# Design review: a minibinder against a Peribacillus asahii thioesterase superfamily protein

The target was a thioesterase superfamily protein from Peribacillus asahii.

Target sequence: MDQHIIDIHIRMSETNASGHVSNTSYYIYLDDARSQFFHAVGFGSKEQNMSFVLASCYCDFLQEVFFGQTLQIETTVSKIGTKSYTLQHQMIDRATRSLVAKAQSVVVCFNHQNKQSVAIPDALYEGLKRYESNNQFINPST

Starting binder sequence: NKLEDQMLKILKNAVKYHTRKDKKLRKKFLKKFKKKDDDESLEEFLEEVLEKFKEFGDDAKEMKKLMKEFRDEYLELVQ

Co-folded model of the target and the binder:
Amino acid sequence: MDQHIIDIHIRMSETNASGHVSNTSYYIYLDDARSQFFHAVGFGSKEQNMSFVLASCYCDFLQEVFFGQTLQIETTVSKIGTKSYTLQHQMIDRATRSLVAKAQSVVVCFNHQNKQSVAIPDALYEGLKRYESNNQFINPST
Amino acid sequence: NKLEDQMLKILKNAVKYHTRKDKKLRKKFLKKFKKKDDDESLEEFLEEVLEKFKEFGDDAKEMKKLMKEFRDEYLELVQ
Repeated sequence: MDQHIIDIHIRMSETNASGHVSNTSYYIYLDDARSQFFHAVGFGSKEQNMSFVLASCYCDFLQEVFFGQTLQIETTVSKIGTKSYTLQHQMIDRATRSLVAKAQSVVVCFNHQNKQSVAIPDALYEGLKRYESNNQFINPST
Repeated sequence: NKLEDQMLKILKNAVKYHTRKDKKLRKKFLKKFKKKDDDESLEEFLEEVLEKFKEFGDDAKEMKKLMKEFRDEYLELVQ
């Protein structure tokens, strides 16, 4: 399994009046992680009429995060369906290795011209397989 | 003012996190914040802290970088 990891440096504008990162900012970091993940699997630049639609995103906020911290967001694939796939995100304090948040994204392949979901193309499927987790999702017989 | 109070709170929380392994250094910084004069602007305070940074000890390099980063972001915000 390949690893997809990005770094996020926490800026002052991302904190709230209580002095820690706002919940809204976590979703912005997740959007960045998904965007970079899409490029890593080779999608977006060659598929003129297909895009990804975020069907759902859940985030559990486990620890407060402060100005000047650096987070790492690790993205893995936990499920590959016919027209959709599920990502798991772990947001980790780079300095302490503590889990500060965890999240899940469900992504659907969508054709904008006919406004329909479409099957995952073979090239994308192979890209997703490189990041697929072995524990919970993958059973080779299924 | 309200903005400066909010920015000081953000900075104090960051200092507490970044000095989590050095209680003496943490005390020095927090003591400095408590002694801030009410008629001193936050900008003046930050510049004074950075100018006299050796008061915090030779091993406080990373805290100086944090303070510089905070000052630069604050100045950009208020311009």

Every structure described here, and every gain, loss or tie in binding, was estimated by computation rather than measured.

## N13K

The N13K mutant looked like an improvement on the starting design in predicted binding. Asn13, in the binder's first helix, had hydrogen-bonded to the backbone of target Ser18 and rested against target Phe66. Lysine kept both interactions and also lay along Ser18 and Gly19. Its longer side chain probably covered more of this target loop while still offering a hydrogen-bond donor. The mutant became the current lead.

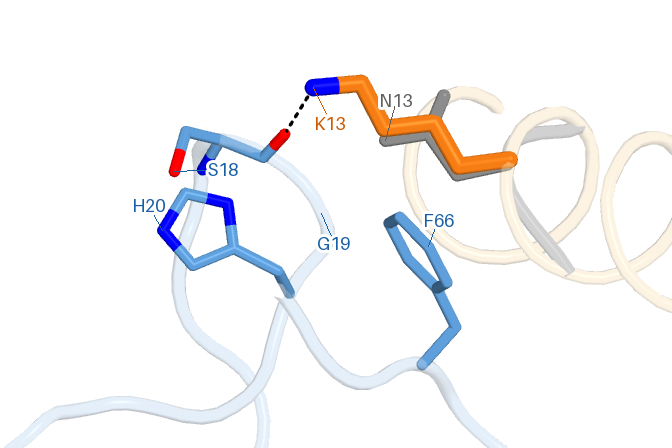
N13K with target Ser18, Gly19, His20 and Phe66, showing the old side chain in gray, the new one in orange and the target's residues in blue. Here and below, any dashes link polar atoms that lie close in one sampled model; the text goes by what most predictions agree on, which may be fewer bonds.

## K9V

With K9V, predicted binding improved. Lys9, also in helix 1, had leaned on target Ser18, whereas valine only grazed Ala17, Ser18 and Gly19. A compact, uncharged side chain may have been easier to accommodate beside these small residues, but such light contacts did not clearly explain the gain. K9V joined N13K in the current lead.

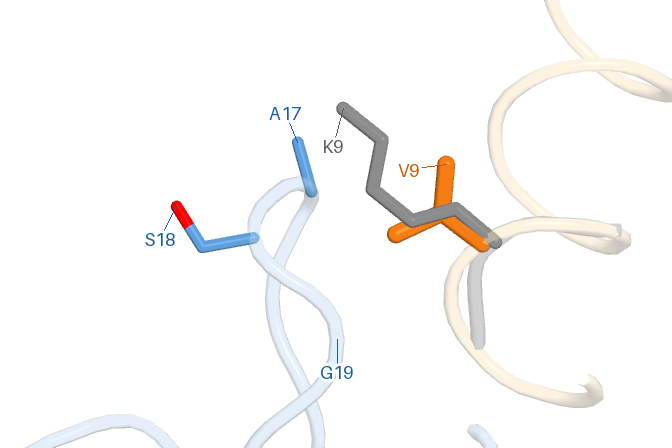
K9V beside target Ala17, Ser18 and Gly19.

## R20Y

The R20Y mutant was compared with the current lead, and its predicted binding was judged worse. Arg20, in the binder loop after helix 1, touched target Thr96. Tyrosine did too, and binder Tyr17 gained packing against target Asp93, so the contacts alone did not account for the loss. A flexible, charged side chain may suit this polar spot better than an aromatic ring. Arg20 was retained.

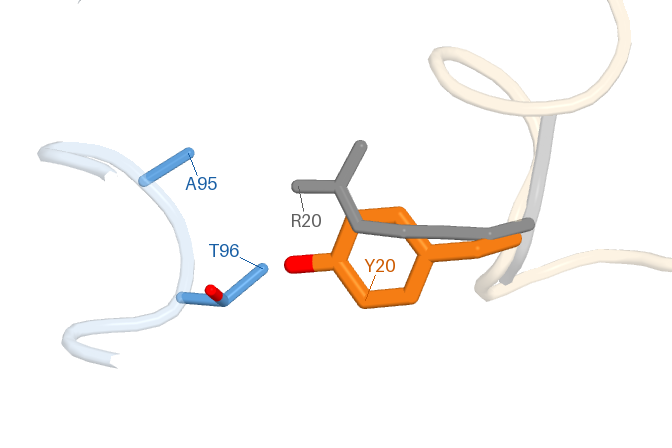
R20Y near target Ala95 and Thr96.

## L77M

In the predictions, the L77M mutant looked like a wash. Leu77, near the end of binder helix 4, only brushed target Met12 in the current lead. Methionine made fuller contact with it, but the closer fit between two nonpolar side chains brought no evident benefit. The change was not kept.

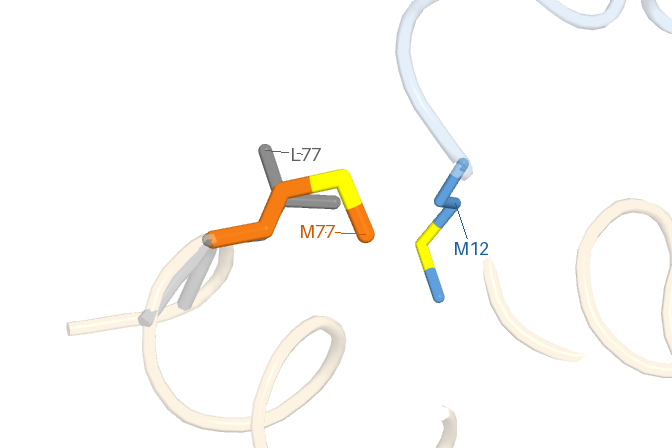
L77M next to target Met12.

## A14I

With A14I, predicted binding weakened sharply. Ala14, in binder helix 1, sat against the ring of target Phe67. The mutant could not be placed reliably on the target, so its contacts were unknown. Most likely, a space that fitted alanine's methyl group had no room for a larger, branched side chain. Ala14 stayed.

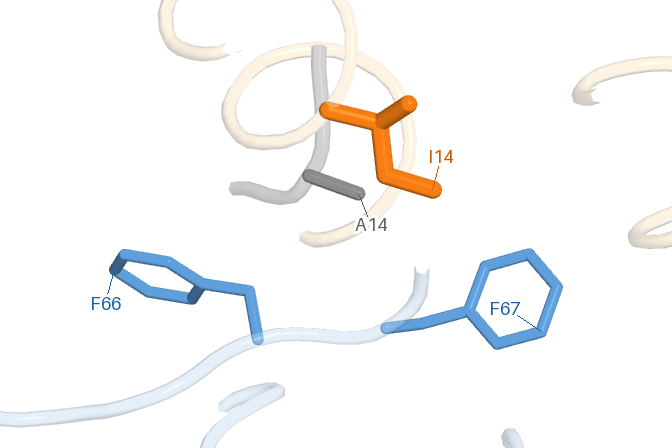
A14I with target Phe66 and Phe67.

## Q6E

Set against the current lead, the Q6E mutant was predicted to bind about equally well. Gln6, early in binder helix 1, contacted target Ala17, and glutamate did the same. The two side chains are nearly the same shape, and this contact seemed indifferent to the added negative charge. The lead kept Gln6.

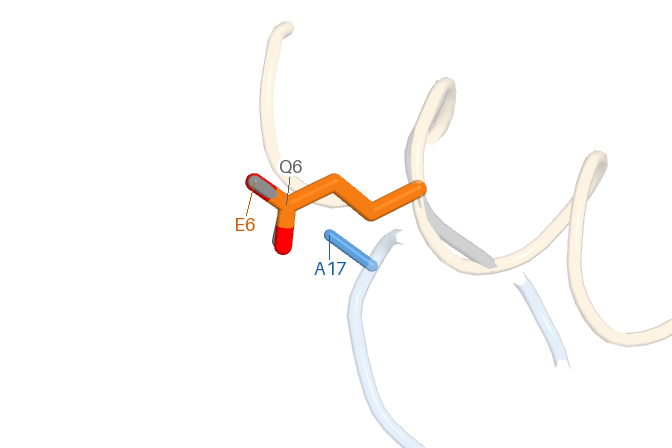
Q6E beside target Ala17.

## I10V + L66V

The I10V + L66V mutant looked like a step forward in computed binding. In the current lead, Ile10 of helix 1 made only glancing contact with target Thr15, Asn16, Gly19 and Phe67, whereas the smaller valine settled against Thr15 and Gly19. In helix 4, Val66 maintained the contact that leucine had made with target Phe67. Elsewhere, binder Gln6 now reached target Asn16, and binder Tyr74 reached target Met12.

Trimming two hydrophobic side chains may have let the helices seat more snugly, although neither change was tested alone and the credit could not be divided. Both were carried into the current lead.

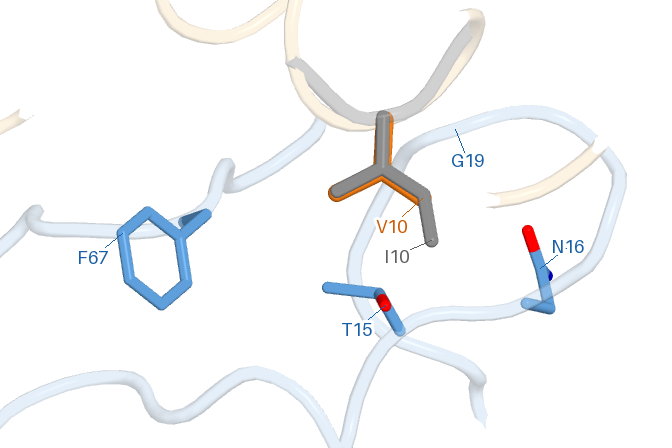
I10V among target Thr15, Asn16, Gly19 and Phe67.

## E73H

With E73H, modelled binding fell steeply. Glu73, in binder helix 4, had formed a salt bridge with target Arg11 and a hydrogen bond to the backbone of Met12, while lying against both residues and Phe67. No dependable arrangement of the complex emerged for the mutant. Histidine has a rigid ring and no negative charge, so it probably could not replace this set of interactions. Glu73 was retained.

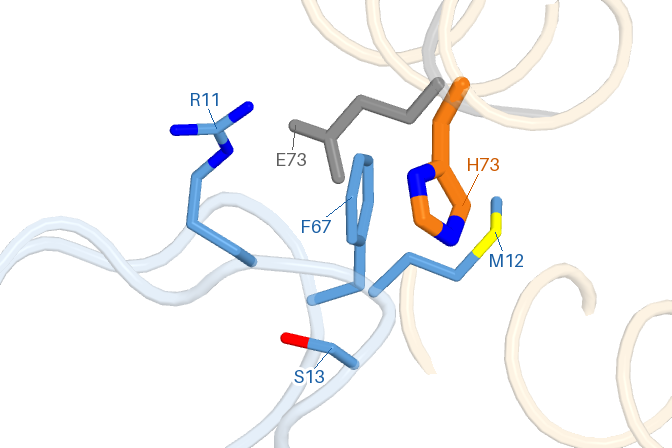
E73H laid onto the earlier design's pose, with target Arg11, Met12, Ser13 and Phe67.

## M7K + F53L

The M7K + F53L mutant was weighed against the current lead, and its predicted binding was judged equivalent. Lys7, in binder helix 1, touched target Met12 as methionine had, presumably through the hydrocarbon part of its side chain. Position 53, in helix 3, made no consistent contact with the target as either residue.

The contacts of binder Gln6 with target Asn16 and of binder Tyr74 with target Met12 disappeared, which suggested that neither was essential. Both changes were set aside.

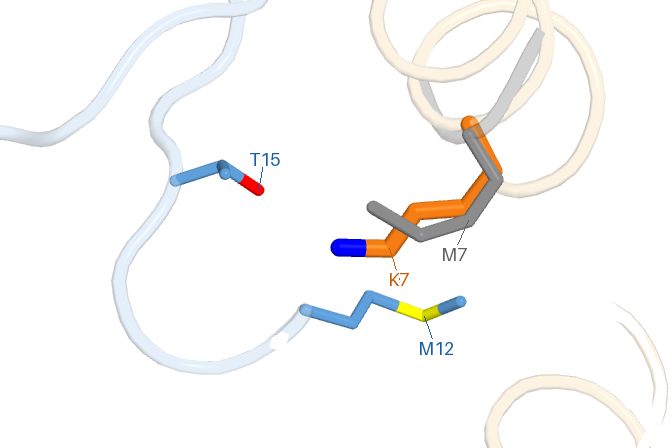
M7K near target Met12 and Thr15.

## N1S

Honestly, the N1S mutant looked like a wash for predicted binding. Neither asparagine nor serine at the binder's N-terminus engaged the target in any sustained way, so exchanging one small polar residue for another probably had little to affect. The lead was unchanged.

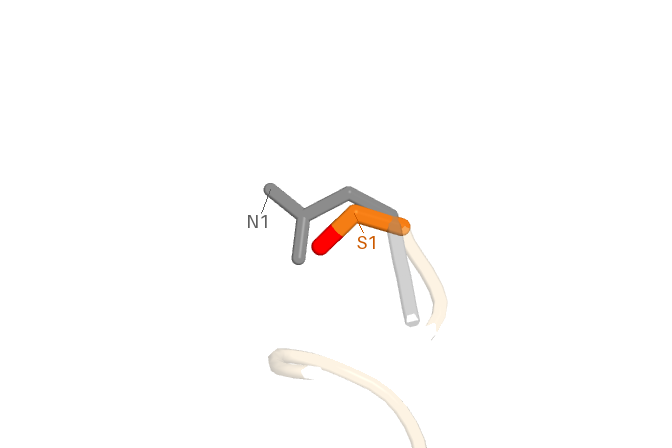
N1S, with no target residue close enough to be drawn.

## K21E + L77M

With K21E + L77M, predicted binding held steady. K21E reversed a charge in the binder loop after helix 1, where neither side chain maintained contact with the target. Met77 again fitted more closely against target Met12 than leucine did, and the outcome matched that of L77M alone. Neither change was adopted.

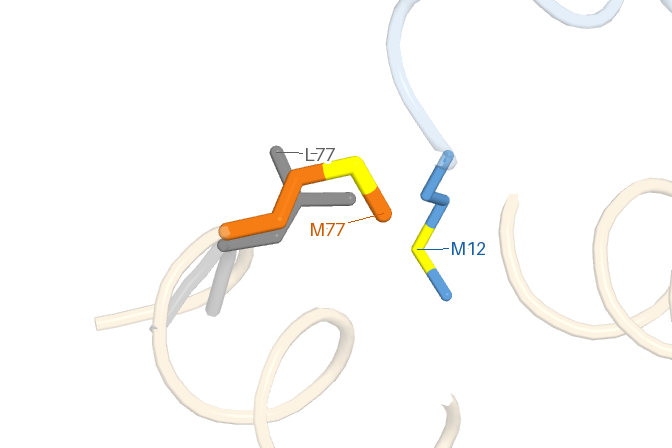
L77M alongside target Met12.

## Q6E + M7K

Compared with the current lead, the Q6E + M7K mutant came out level in computed binding. In helix 1, Gln6 had touched target Asn16 and Ala17, while Glu6 touched only Ala17. Lys7 preserved the contact with target Met12, though binder Tyr74 lost its own. As in the earlier mutants carrying these changes, positions 6 and 7 appeared to tolerate charge. The pair was not carried forward.

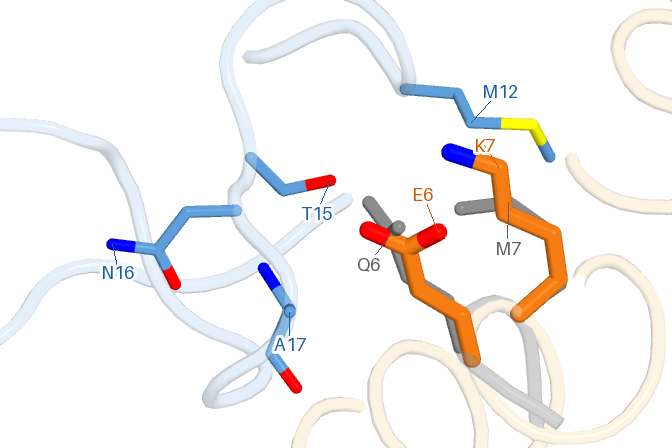
Q6E + M7K with target Met12, Thr15, Asn16 and Ala17.

## V78I

The V78I mutant looked no better or worse in the predictions. Position 78, at the end of binder helix 4, lay outside the interface with either side chain, so isoleucine's extra carbon apparently found nothing on the target to cover. Val78 stayed.

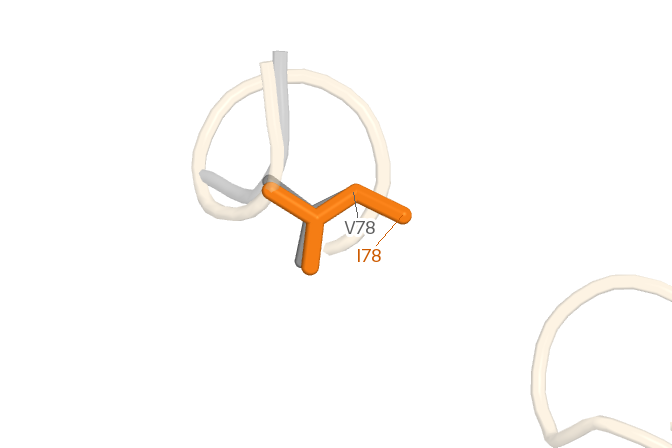
V78I, with no target residue near enough to show.

## N1S + M63L

With N1S + M63L, expected binding stayed about the same. Neither the binder's N-terminal residue nor position 63 in helix 4 had a persistent partner on the target, before or after. Both changes were conservative, and the current lead took up neither.

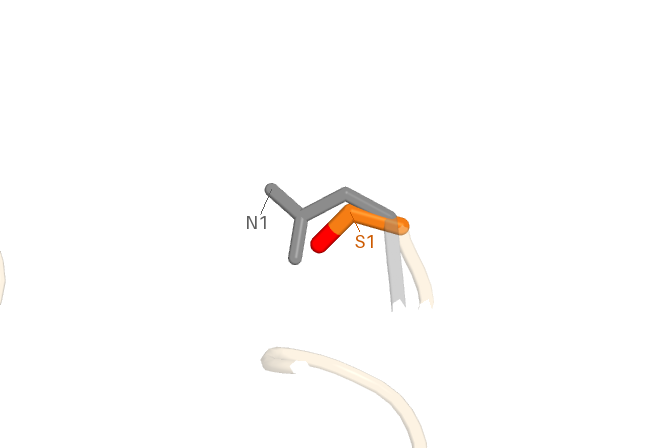
N1S, with no target residue within drawing range.

## E51D

The E51D mutant was assessed against the current lead, and its modelled binding was judged comparable. The change shortened an acidic side chain in binder helix 3 while preserving its charge. Neither version took a regular part in the interface, which fitted the outcome. Glu51 was kept.

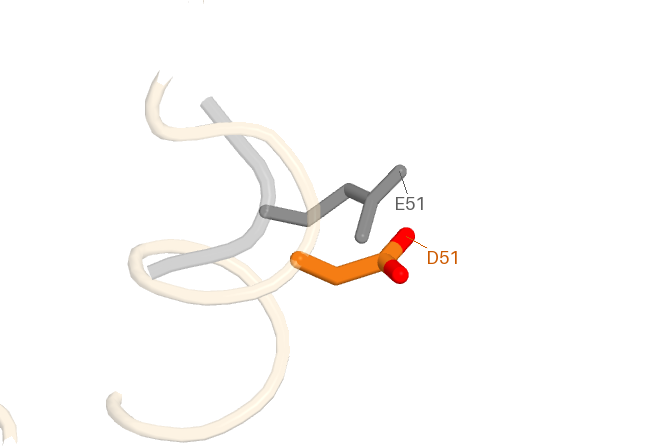
E51D, with no target residue close enough to appear.

## A14E + R20K

The A14E + R20K mutant looked like a large step backward in predicted binding. Binder Ala14 had rested on target Phe67, and binder Arg20 on target Thr96, but the mutant's placement was too uncertain to assign new contacts.

A14E was the likelier cause, since it put a larger, charged group beside an aromatic ring at a site where isoleucine had also fared badly. The milder R20K was never tested alone, however, and could have contributed. Both changes were rejected.

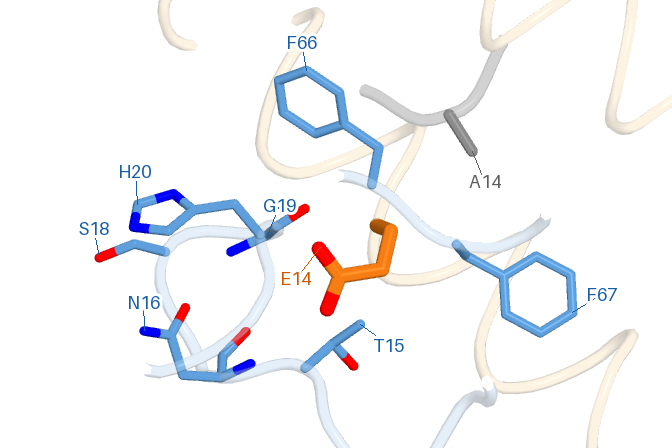
A14E laid onto the earlier design's pose, with target residues including Gly19, His20, Phe66 and Phe67.

## K9V + I10V + N13K + L66V

The best design overall carried K9V + I10V + N13K + L66V. It was predicted to bind far better than the starting design, and its interface was modelled with confidence.

Final binder sequence: NKLEDQMLVVLKKAVKYHTRKDKKLRKKFLKKFKKKDDDESLEEFLEEVLEKFKEFGDDAKEMKKVMKEFRDEYLELVQ

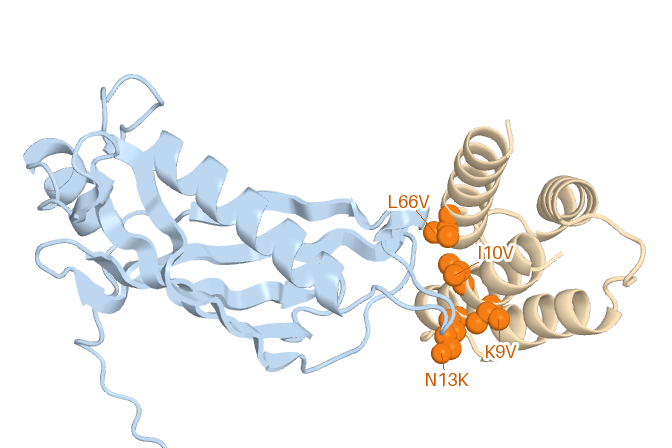
The whole final complex, with the target in pale blue, the binder in pale orange and the side chains that differ from the start as orange spheres.

## What this target wants from a binder

The predictions favored two binder helices, the first and fourth, covering target Met12 and Phe67 with largely nonpolar surface. Binder Ala14, Val66 and Phe70 met Phe67, while Met7, Phe70 and Tyr74 met Met12. Compact side chains did well here and along the target's Thr15 to Gly19 loop: alanine at binder position 14, valine at 9, and valines at 10 and 66 as a pair.

Around that patch, the predictions favored specific polar partners. These were glutamate at binder position 73, for target Arg11 and the Met12 backbone, and lysine at 13, for the Ser18 backbone and its surroundings. Binder Tyr17, His18 and Glu69 hydrogen-bonded to target Asp93, the Phe67 backbone and His9, respectively. Like Phe70 and Tyr74, they were never varied, so their importance rested on the modelled structure alone.

The predictions argued most strongly against enlarging binder Ala14 or giving up the acidic side chain at 73, and also against tyrosine in place of Arg20. The changes tried at binder positions 6, 7 and 77, and those away from the interface, offered no predicted gain in binding.